Engineer: The target is a CZB domain-containing protein from Campylobacter: MIKFSSNFTQLISNANSTSSHAKSIASEIFVSLAKLDHVAFKLNGYNEIIHATGKTLSDHLSCRLAKWIAGVGKERFSSGRAFGKLNLPHQKVHENINQAVALAHNENTGNELVQNQILDKCSNAEKASEDLFVIFKEMLDEKDPNIENKEEK

The starting nanobody, numbered sequentially like the target, is: EVQLVESGGGVVQPGRSLRLSCAASGFTFSNYRMHWVRQAPGKGLEWIGNINKYKFVFYNPSLKSLVTISRDDSTNTLYLQMNSLRAEDTAIYYCARERNSFNIGYSSGILDSWGKGTLVTVSS

The predicted pose of the binder on its target:
Amino acid sequence: MIKFSSNFTQLISNANSTSSHAKSIASEIFVSLAKLDHVAFKLNGYNEIIHATGKTLSDHLSCRLAKWIAGVGKERFSSGRAFGKLNLPHQKVHENINQAVALAHNENTGNELVQNQILDKCSNAEKASEDLFVIFKEMLDEKDPNIENKEEK
Amino acid sequence: EVQLVESGGGVVQPGRSLRLSCAASGFTFSNYRMHWVRQAPGKGLEWIGNINKYKFVFYNPSLKSLVTISRDDSTNTLYLQMNSLRAEDTAIYYCARERNSFNIGYSSGILDSWGKGTLVTVSS
């Protein structure tokens, strides 16, 4: 009786730990999908800057990452503090890349002044992208089972 | 109901300038990429350009020096400024809204709502 009860309690504890680990993995997968959408946007933007094919890029409210933020991202992460920080750097990435693509489309890219303007916008976009990755990491840290119950100030 | 109403067309002499307006209603105008398109008599549609929510403009290269696209989100109005008009600029001018598609990285390129157009006649 006592020995069976102890073994059964340990089995339940192991099952709970496995379930918590699986939730952590699922959170990492959802954030990785968001990161891939963000990287794909930047790569498409840089391709249009280099090749000027005439394609135009999405804004930050009508892109694949915006769909993730309104859907799965909200469901999984909106209870944390970091999720609400996504909008500003996300907008900055889209705005600066869209401006660089517009410069490359409309202006003479052989002109050194135009080249410097494009590089400045790309630099601003990369700085905002770094902020976005920091926020994604914060979102994962908030969902970590080992720190989920911690009070934060 | 989405509505787009163009105005400012008419008869104009060659070399003159003309400003067209497109009044938008029935949707959040500031969230949409907006286009100008024209159709000369007996010809197909010719894209003029578009302007995104950040107010960055993409022009048809053949028309870039002749036109300026702008928007006023506080009045839900899209503008087309045309300068040094020629007889070949005689056309019906349409404004159109681009559908938001949430694709990876690219805008949709699909114009889902159109105005009825405004006729510009450049008479020599």

Analyst: Every structure and binding outcome here is a computed prediction, not a measurement.

Engineer: What does F56E in the binder's CDR2 do?

Analyst: Predicted affinity falls sharply. Phe56 rests against the target's helical residues Glu95, Asn98 and Gln99, whereas the mutant has no reliable pose. Glutamate removes the ring and probably brings a repulsive charge near Glu95. The start remains the reference.

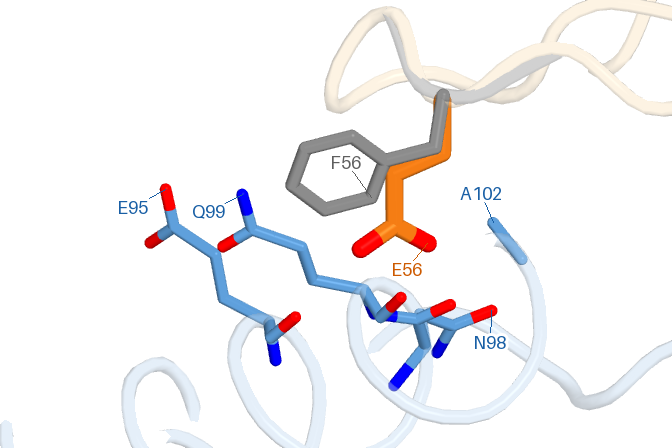
F56E overlaid on the reference pose, with the old side chain gray, the new one orange, and target Glu95, Asn98 and Gln99 blue. The close-ups each come from a single predicted structure, whose polar contacts are dashed; the description keeps to bonds found in a majority of the models.

Engineer: And F56A together with S107T in CDR3?

Analyst: This mutant underperforms badly in silico and is dropped. In the reference, Ser107 hydrogen-bonds to both the backbone and side chain of target Thr56. No dependable complex emerges, so the fault could lie with losing the Phe56 ring, adding threonine's methyl group, or both.

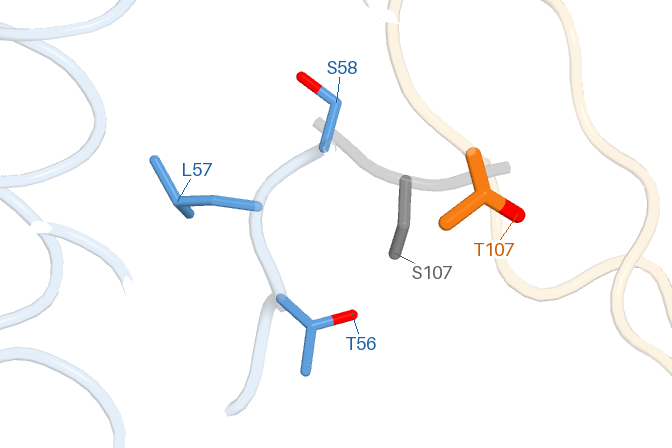
S107T overlaid on the reference pose, beside target Thr56, Leu57 and Ser58.

Engineer: What about N100P and I104S, both in CDR3?

Analyst: The pair is predicted to improve binding and becomes the reference. Asn100 lay against target Ser62, which proline only grazes. Ile104 leaned on target Arg64, while Ser104 makes a backbone hydrogen bond to target Asn44. Binder Phe102 loses its backbone bond to Ser62. Proline may stiffen the loop and serine may suit the polar surroundings, but neither edit can be credited alone.

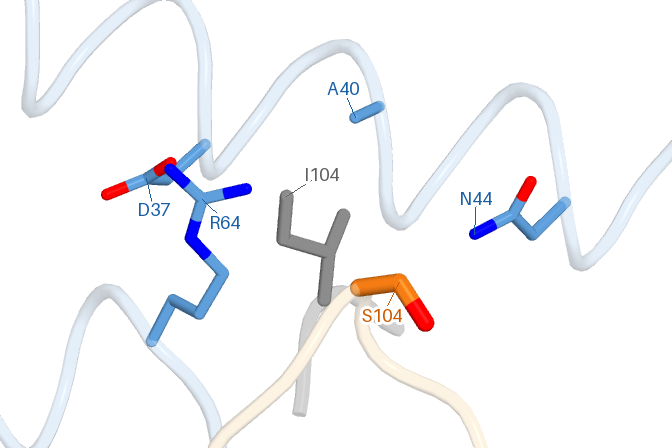
I104S with target Asp37, Ala40, Asn44 and Arg64.

Engineer: How does Y106Q fare in the same loop?

Analyst: It is a large predicted loss. Tyr106 spans target Asn44, Glu48, Lys55 and Leu57, bridging a helix and a loop. The mutant cannot be placed with confidence, plausibly because glutamine lacks the broad, flat face to cover that patch.

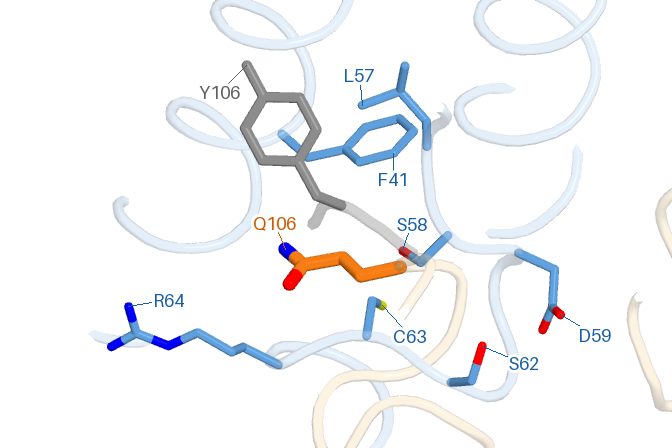
Y106Q overlaid on the reference pose, with target Phe41, Leu57, Ser58 and Arg64.

Engineer: What happens with S107N?

Analyst: It is expected to be a much weaker binder. Asn107 keeps serine's hydrogen bonds to target Thr56 and adds one to the backbone of target Leu57. However, binder Arg33 loses its own bond to Leu57 and trades packing against Thr56 for a hydrogen bond. The larger amide may be displacing a useful neighbor.

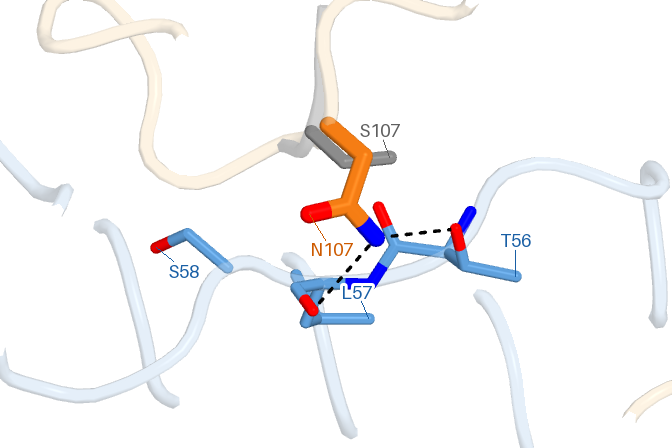
S107N beside target Thr56, Leu57 and Ser58.

Engineer: And G105K, also in CDR3?

Analyst: This edit is predicted to impair binding severely. Gly105 uses its backbone to hydrogen-bond with target Ser58, and the lysine mutant yields no trustworthy pose. A long, positive side chain may be unwelcome so near target Arg64.

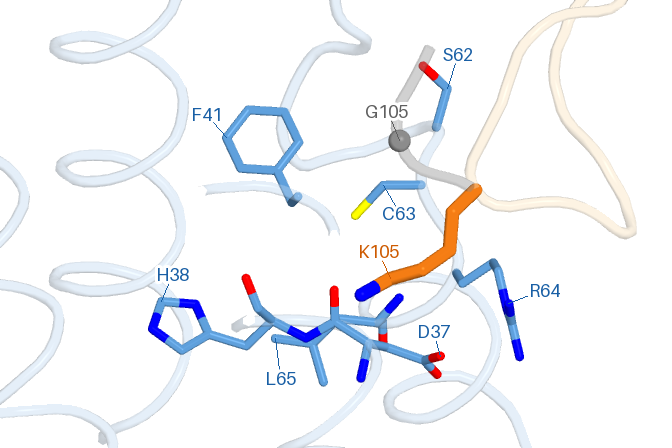
G105K overlaid on the reference pose, near target Asp37, Phe41 and Arg64.

Engineer: Back in CDR2, what does K53I do?

Analyst: It outperforms the reference in silico and is carried forward. Lys53 touched target Asp59, His60 and Leu61. Isoleucine keeps Asp59 and Leu61, and binder Asn31 now meets Leu61 too. Lysine made no salt bridge with Asp59, so a compact hydrophobic group may serve better beside the leucine, with no charge to strip of water.

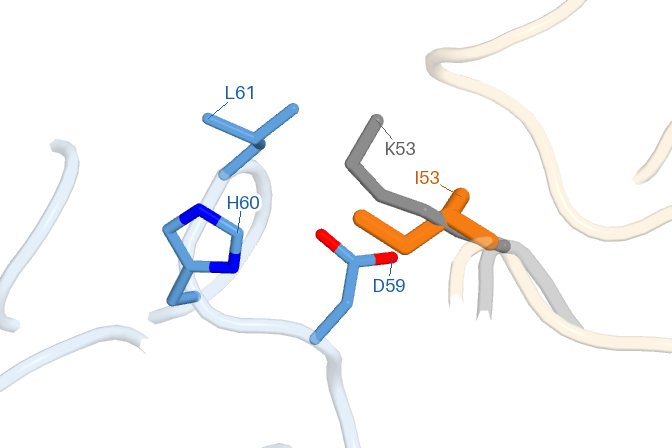
K53I with target Asp59, His60 and Leu61.

Engineer: Suppose that loop takes Y54D and F56G together.

Analyst: Predicted affinity falls steeply. Tyr54 lies against target Asp59, His60, His94, Glu95 and Asn98 and hydrogen-bonds to His60, while Phe56 covers the adjoining helix surface. The mutant's placement is uncertain. It loses both rings and adds an acid near acidic target residues, and those effects cannot be separated.

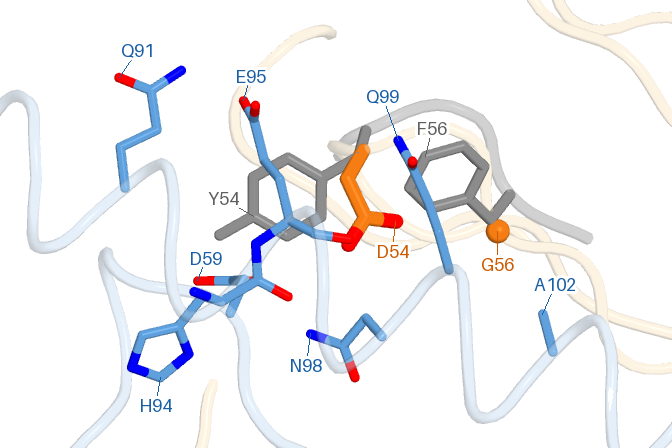
Y54D and F56G with target Asp59, His94, Glu95, Asn98 and Gln99.

Engineer: How about F56K with S107F?

Analyst: That combination underperforms heavily in silico, with no credible bound arrangement. Lysine might seem a match for target Glu95, but it gives up Phe56's flat packing surface. Phenylalanine, meanwhile, puts bulk in place of the small hydroxyl beside target Thr56. Either edit could be responsible.

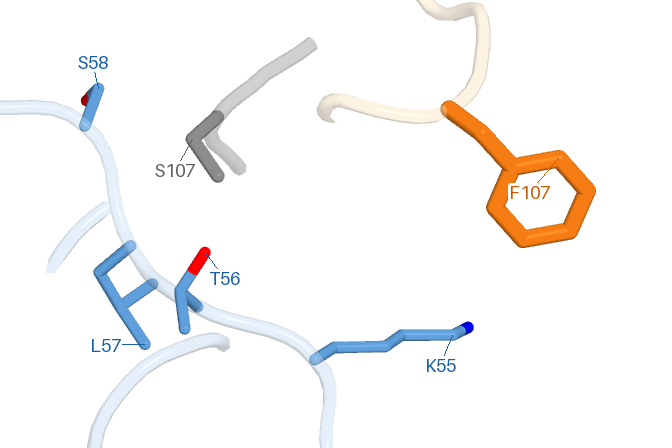
S107F overlaid on the reference pose, beside target Lys55, Thr56, Leu57 and Ser58.

Engineer: And N31L in CDR1, paired with S107Y?

Analyst: The predicted loss is large. Leu31 hardly reaches target Leu61, which Asn31 contacted. Tyr107 spreads along target Thr56 through Asp59 and hydrogen-bonds to Asp59, but of serine's bonds to Thr56, only the backbone pairing survives. Binder Arg33 also loses its bond to target Leu57. The wider contact apparently fails to compensate, though the blame cannot be assigned to one edit.

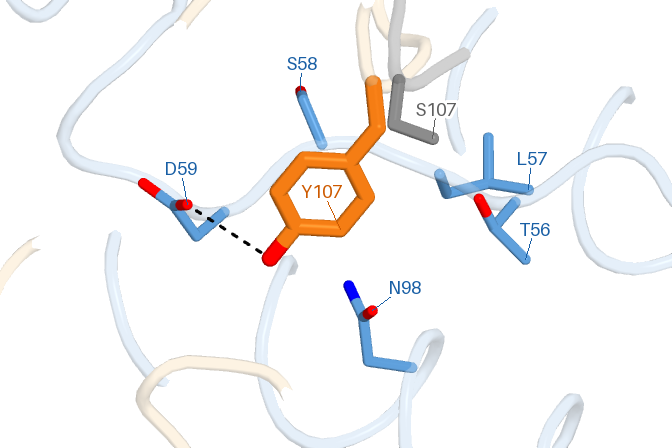
S107Y with target Thr56, Leu57, Ser58 and Asp59.

Engineer: What does S107E do on its own?

Analyst: It is predicted to impair binding greatly. Glu107 packs against target Thr56 and keeps most of serine's bonding, but loses a hydrogen bond to that residue's backbone. So small a change hardly explains the outcome, although partly burying a charge may add to the cost.

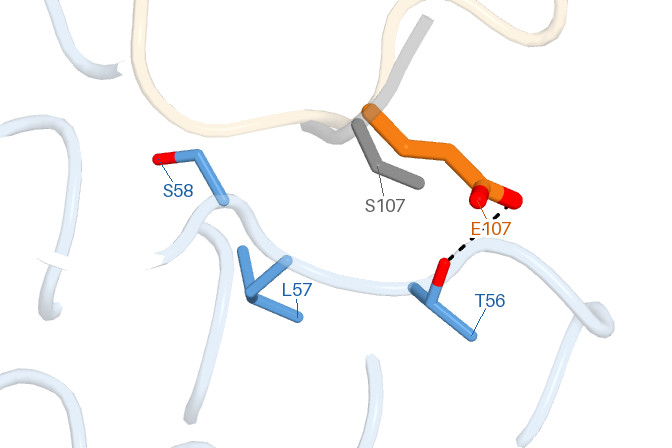
S107E beside target Thr56, Leu57 and Ser58.

Engineer: What about G105D?

Analyst: Predicted affinity is essentially unchanged, so the reference keeps glycine. Asp105 preserves the backbone bonds to target Ser58. It also touches target Phe41, hydrogen-bonds to Asn44 and forms a salt bridge with Arg64. The contrast with lysine suggests that there is room for a side chain, but its charge or length matters. The cost of desolvating aspartate may cancel its new contacts.

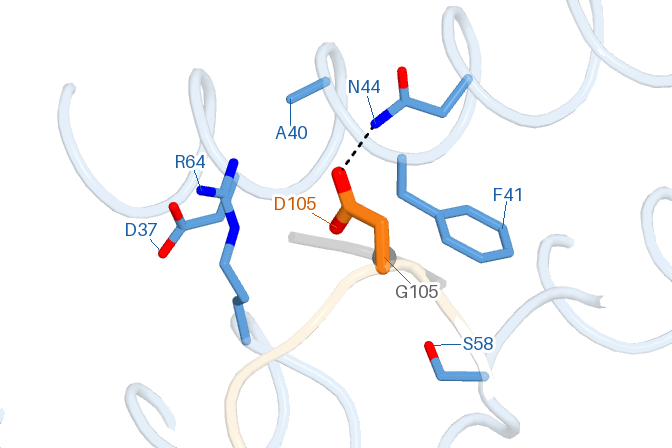
G105D with target Phe41, Asn44, Ser58 and Arg64.

Engineer: How does Y54Q in CDR2 compare?

Analyst: This mutant is expected to be a far weaker binder, and its pose is unresolved. Glutamine can form hydrogen bonds, but it probably cannot fill the space tyrosine occupies between the target's His60 loop and His94 helix.

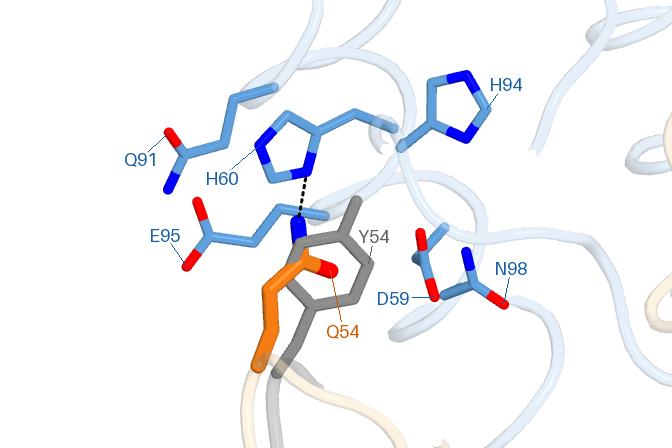
Y54Q overlaid on the reference pose, among target Asp59, His60, His94, Glu95 and Asn98.

Engineer: And Y54H?

Analyst: It underperforms by a wide margin in silico. His54 touches and hydrogen-bonds to target Glu95 but loses tyrosine's other contacts, including the bonds to target His60. An aromatic ring alone seems insufficient, and tyrosine's reach and hydroxyl probably matter.

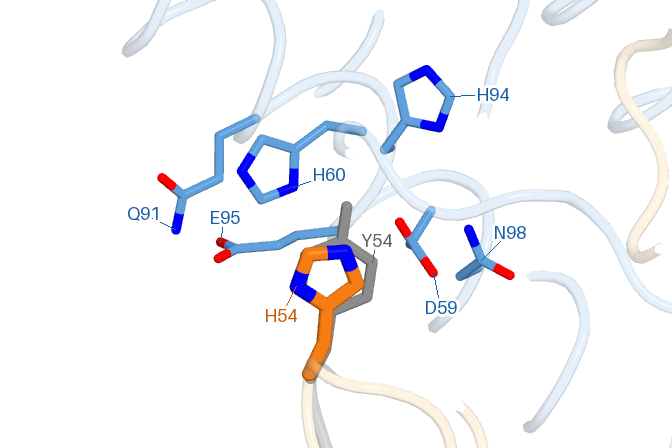
Y54H among target Asp59, His60, His94, Glu95 and Asn98.

Engineer: What does R33L do in CDR1?

Analyst: Predicted affinity falls, though less drastically. Leucine still rests on target Thr56 but cannot supply arginine's hydrogen bond to the target's Leu57 backbone. Around Thr56, binder Asn50 gains a hydrogen bond, Ser107 swaps one for packing, and Phe58 loses contact. Arginine seems to help organize this cluster.

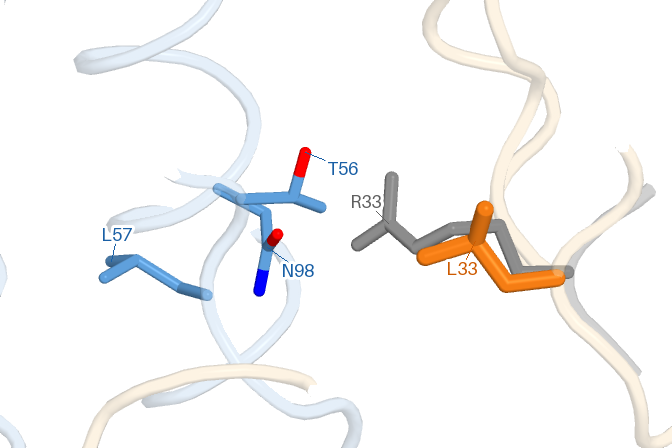
R33L with target Thr56, Leu57 and Asn98.

Engineer: And V57L in CDR2?

Analyst: It performs about the same in silico, so valine stays. Both residues hydrogen-bond to target Asn106 through their backbone, which may explain the tolerance. Binder Tyr106 loses contact with target Glu48 at no evident cost.

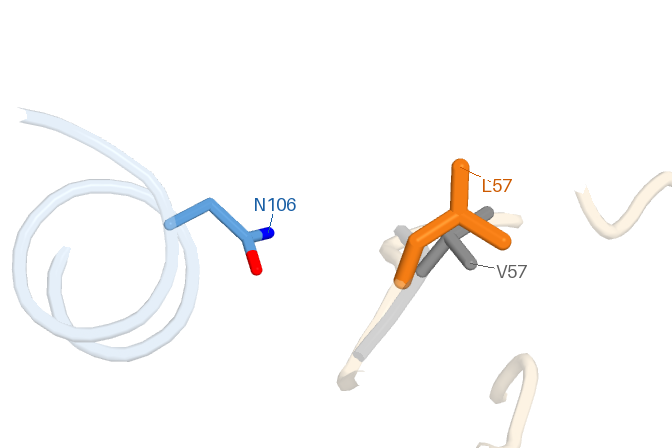
V57L beside target Asn106.

Engineer: Which design ranks highest overall?

Analyst: The one carrying K53I, N100P and I104S, which has a confidently modeled interface and is expected to be a much stronger binder than the start: EVQLVESGGGVVQPGRSLRLSCAASGFTFSNYRMHWVRQAPGKGLEWIGNINIYKFVFYNPSLKSLVTISRDDSTNTLYLQMNSLRAEDTAIYYCARERPSFNSGYSSGILDSWGKGTLVTVSS

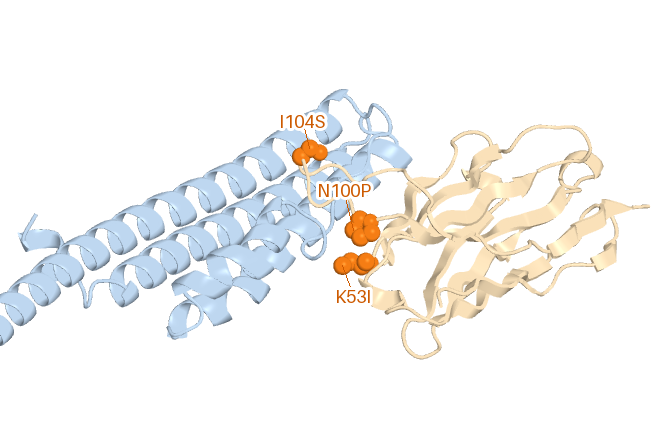
The whole final complex, with the target pale blue, the binder pale orange and the side chains that differ from the start as orange spheres.

Engineer: So what does this target want from a binder?

Analyst: The predictions favor broad aromatic side chains. These are Tyr54 between target His60 and the His94 helix, Phe56 against target Glu95, Asn98 and Gln99, and Tyr106 across target Asn44 and Leu57. Along the target's loop from Thr56 to Ser58, they favor hydrogen bonds from Arg33, a small Ser107 and the backbone of binder position 105, where glycine or aspartate serves. They also prefer hydrophobic isoleucine to lysine at binder position 53, and Pro100 with Ser104 as a pair, while position 57 accepts valine or leucine.

They argue against replacing those aromatics with smaller or charged residues, enlarging Ser107, putting lysine at 105 or removing Arg33's polar tip. Extra contacts alone do not ensure a predicted gain, especially when they disturb a neighbor's hydrogen bonds.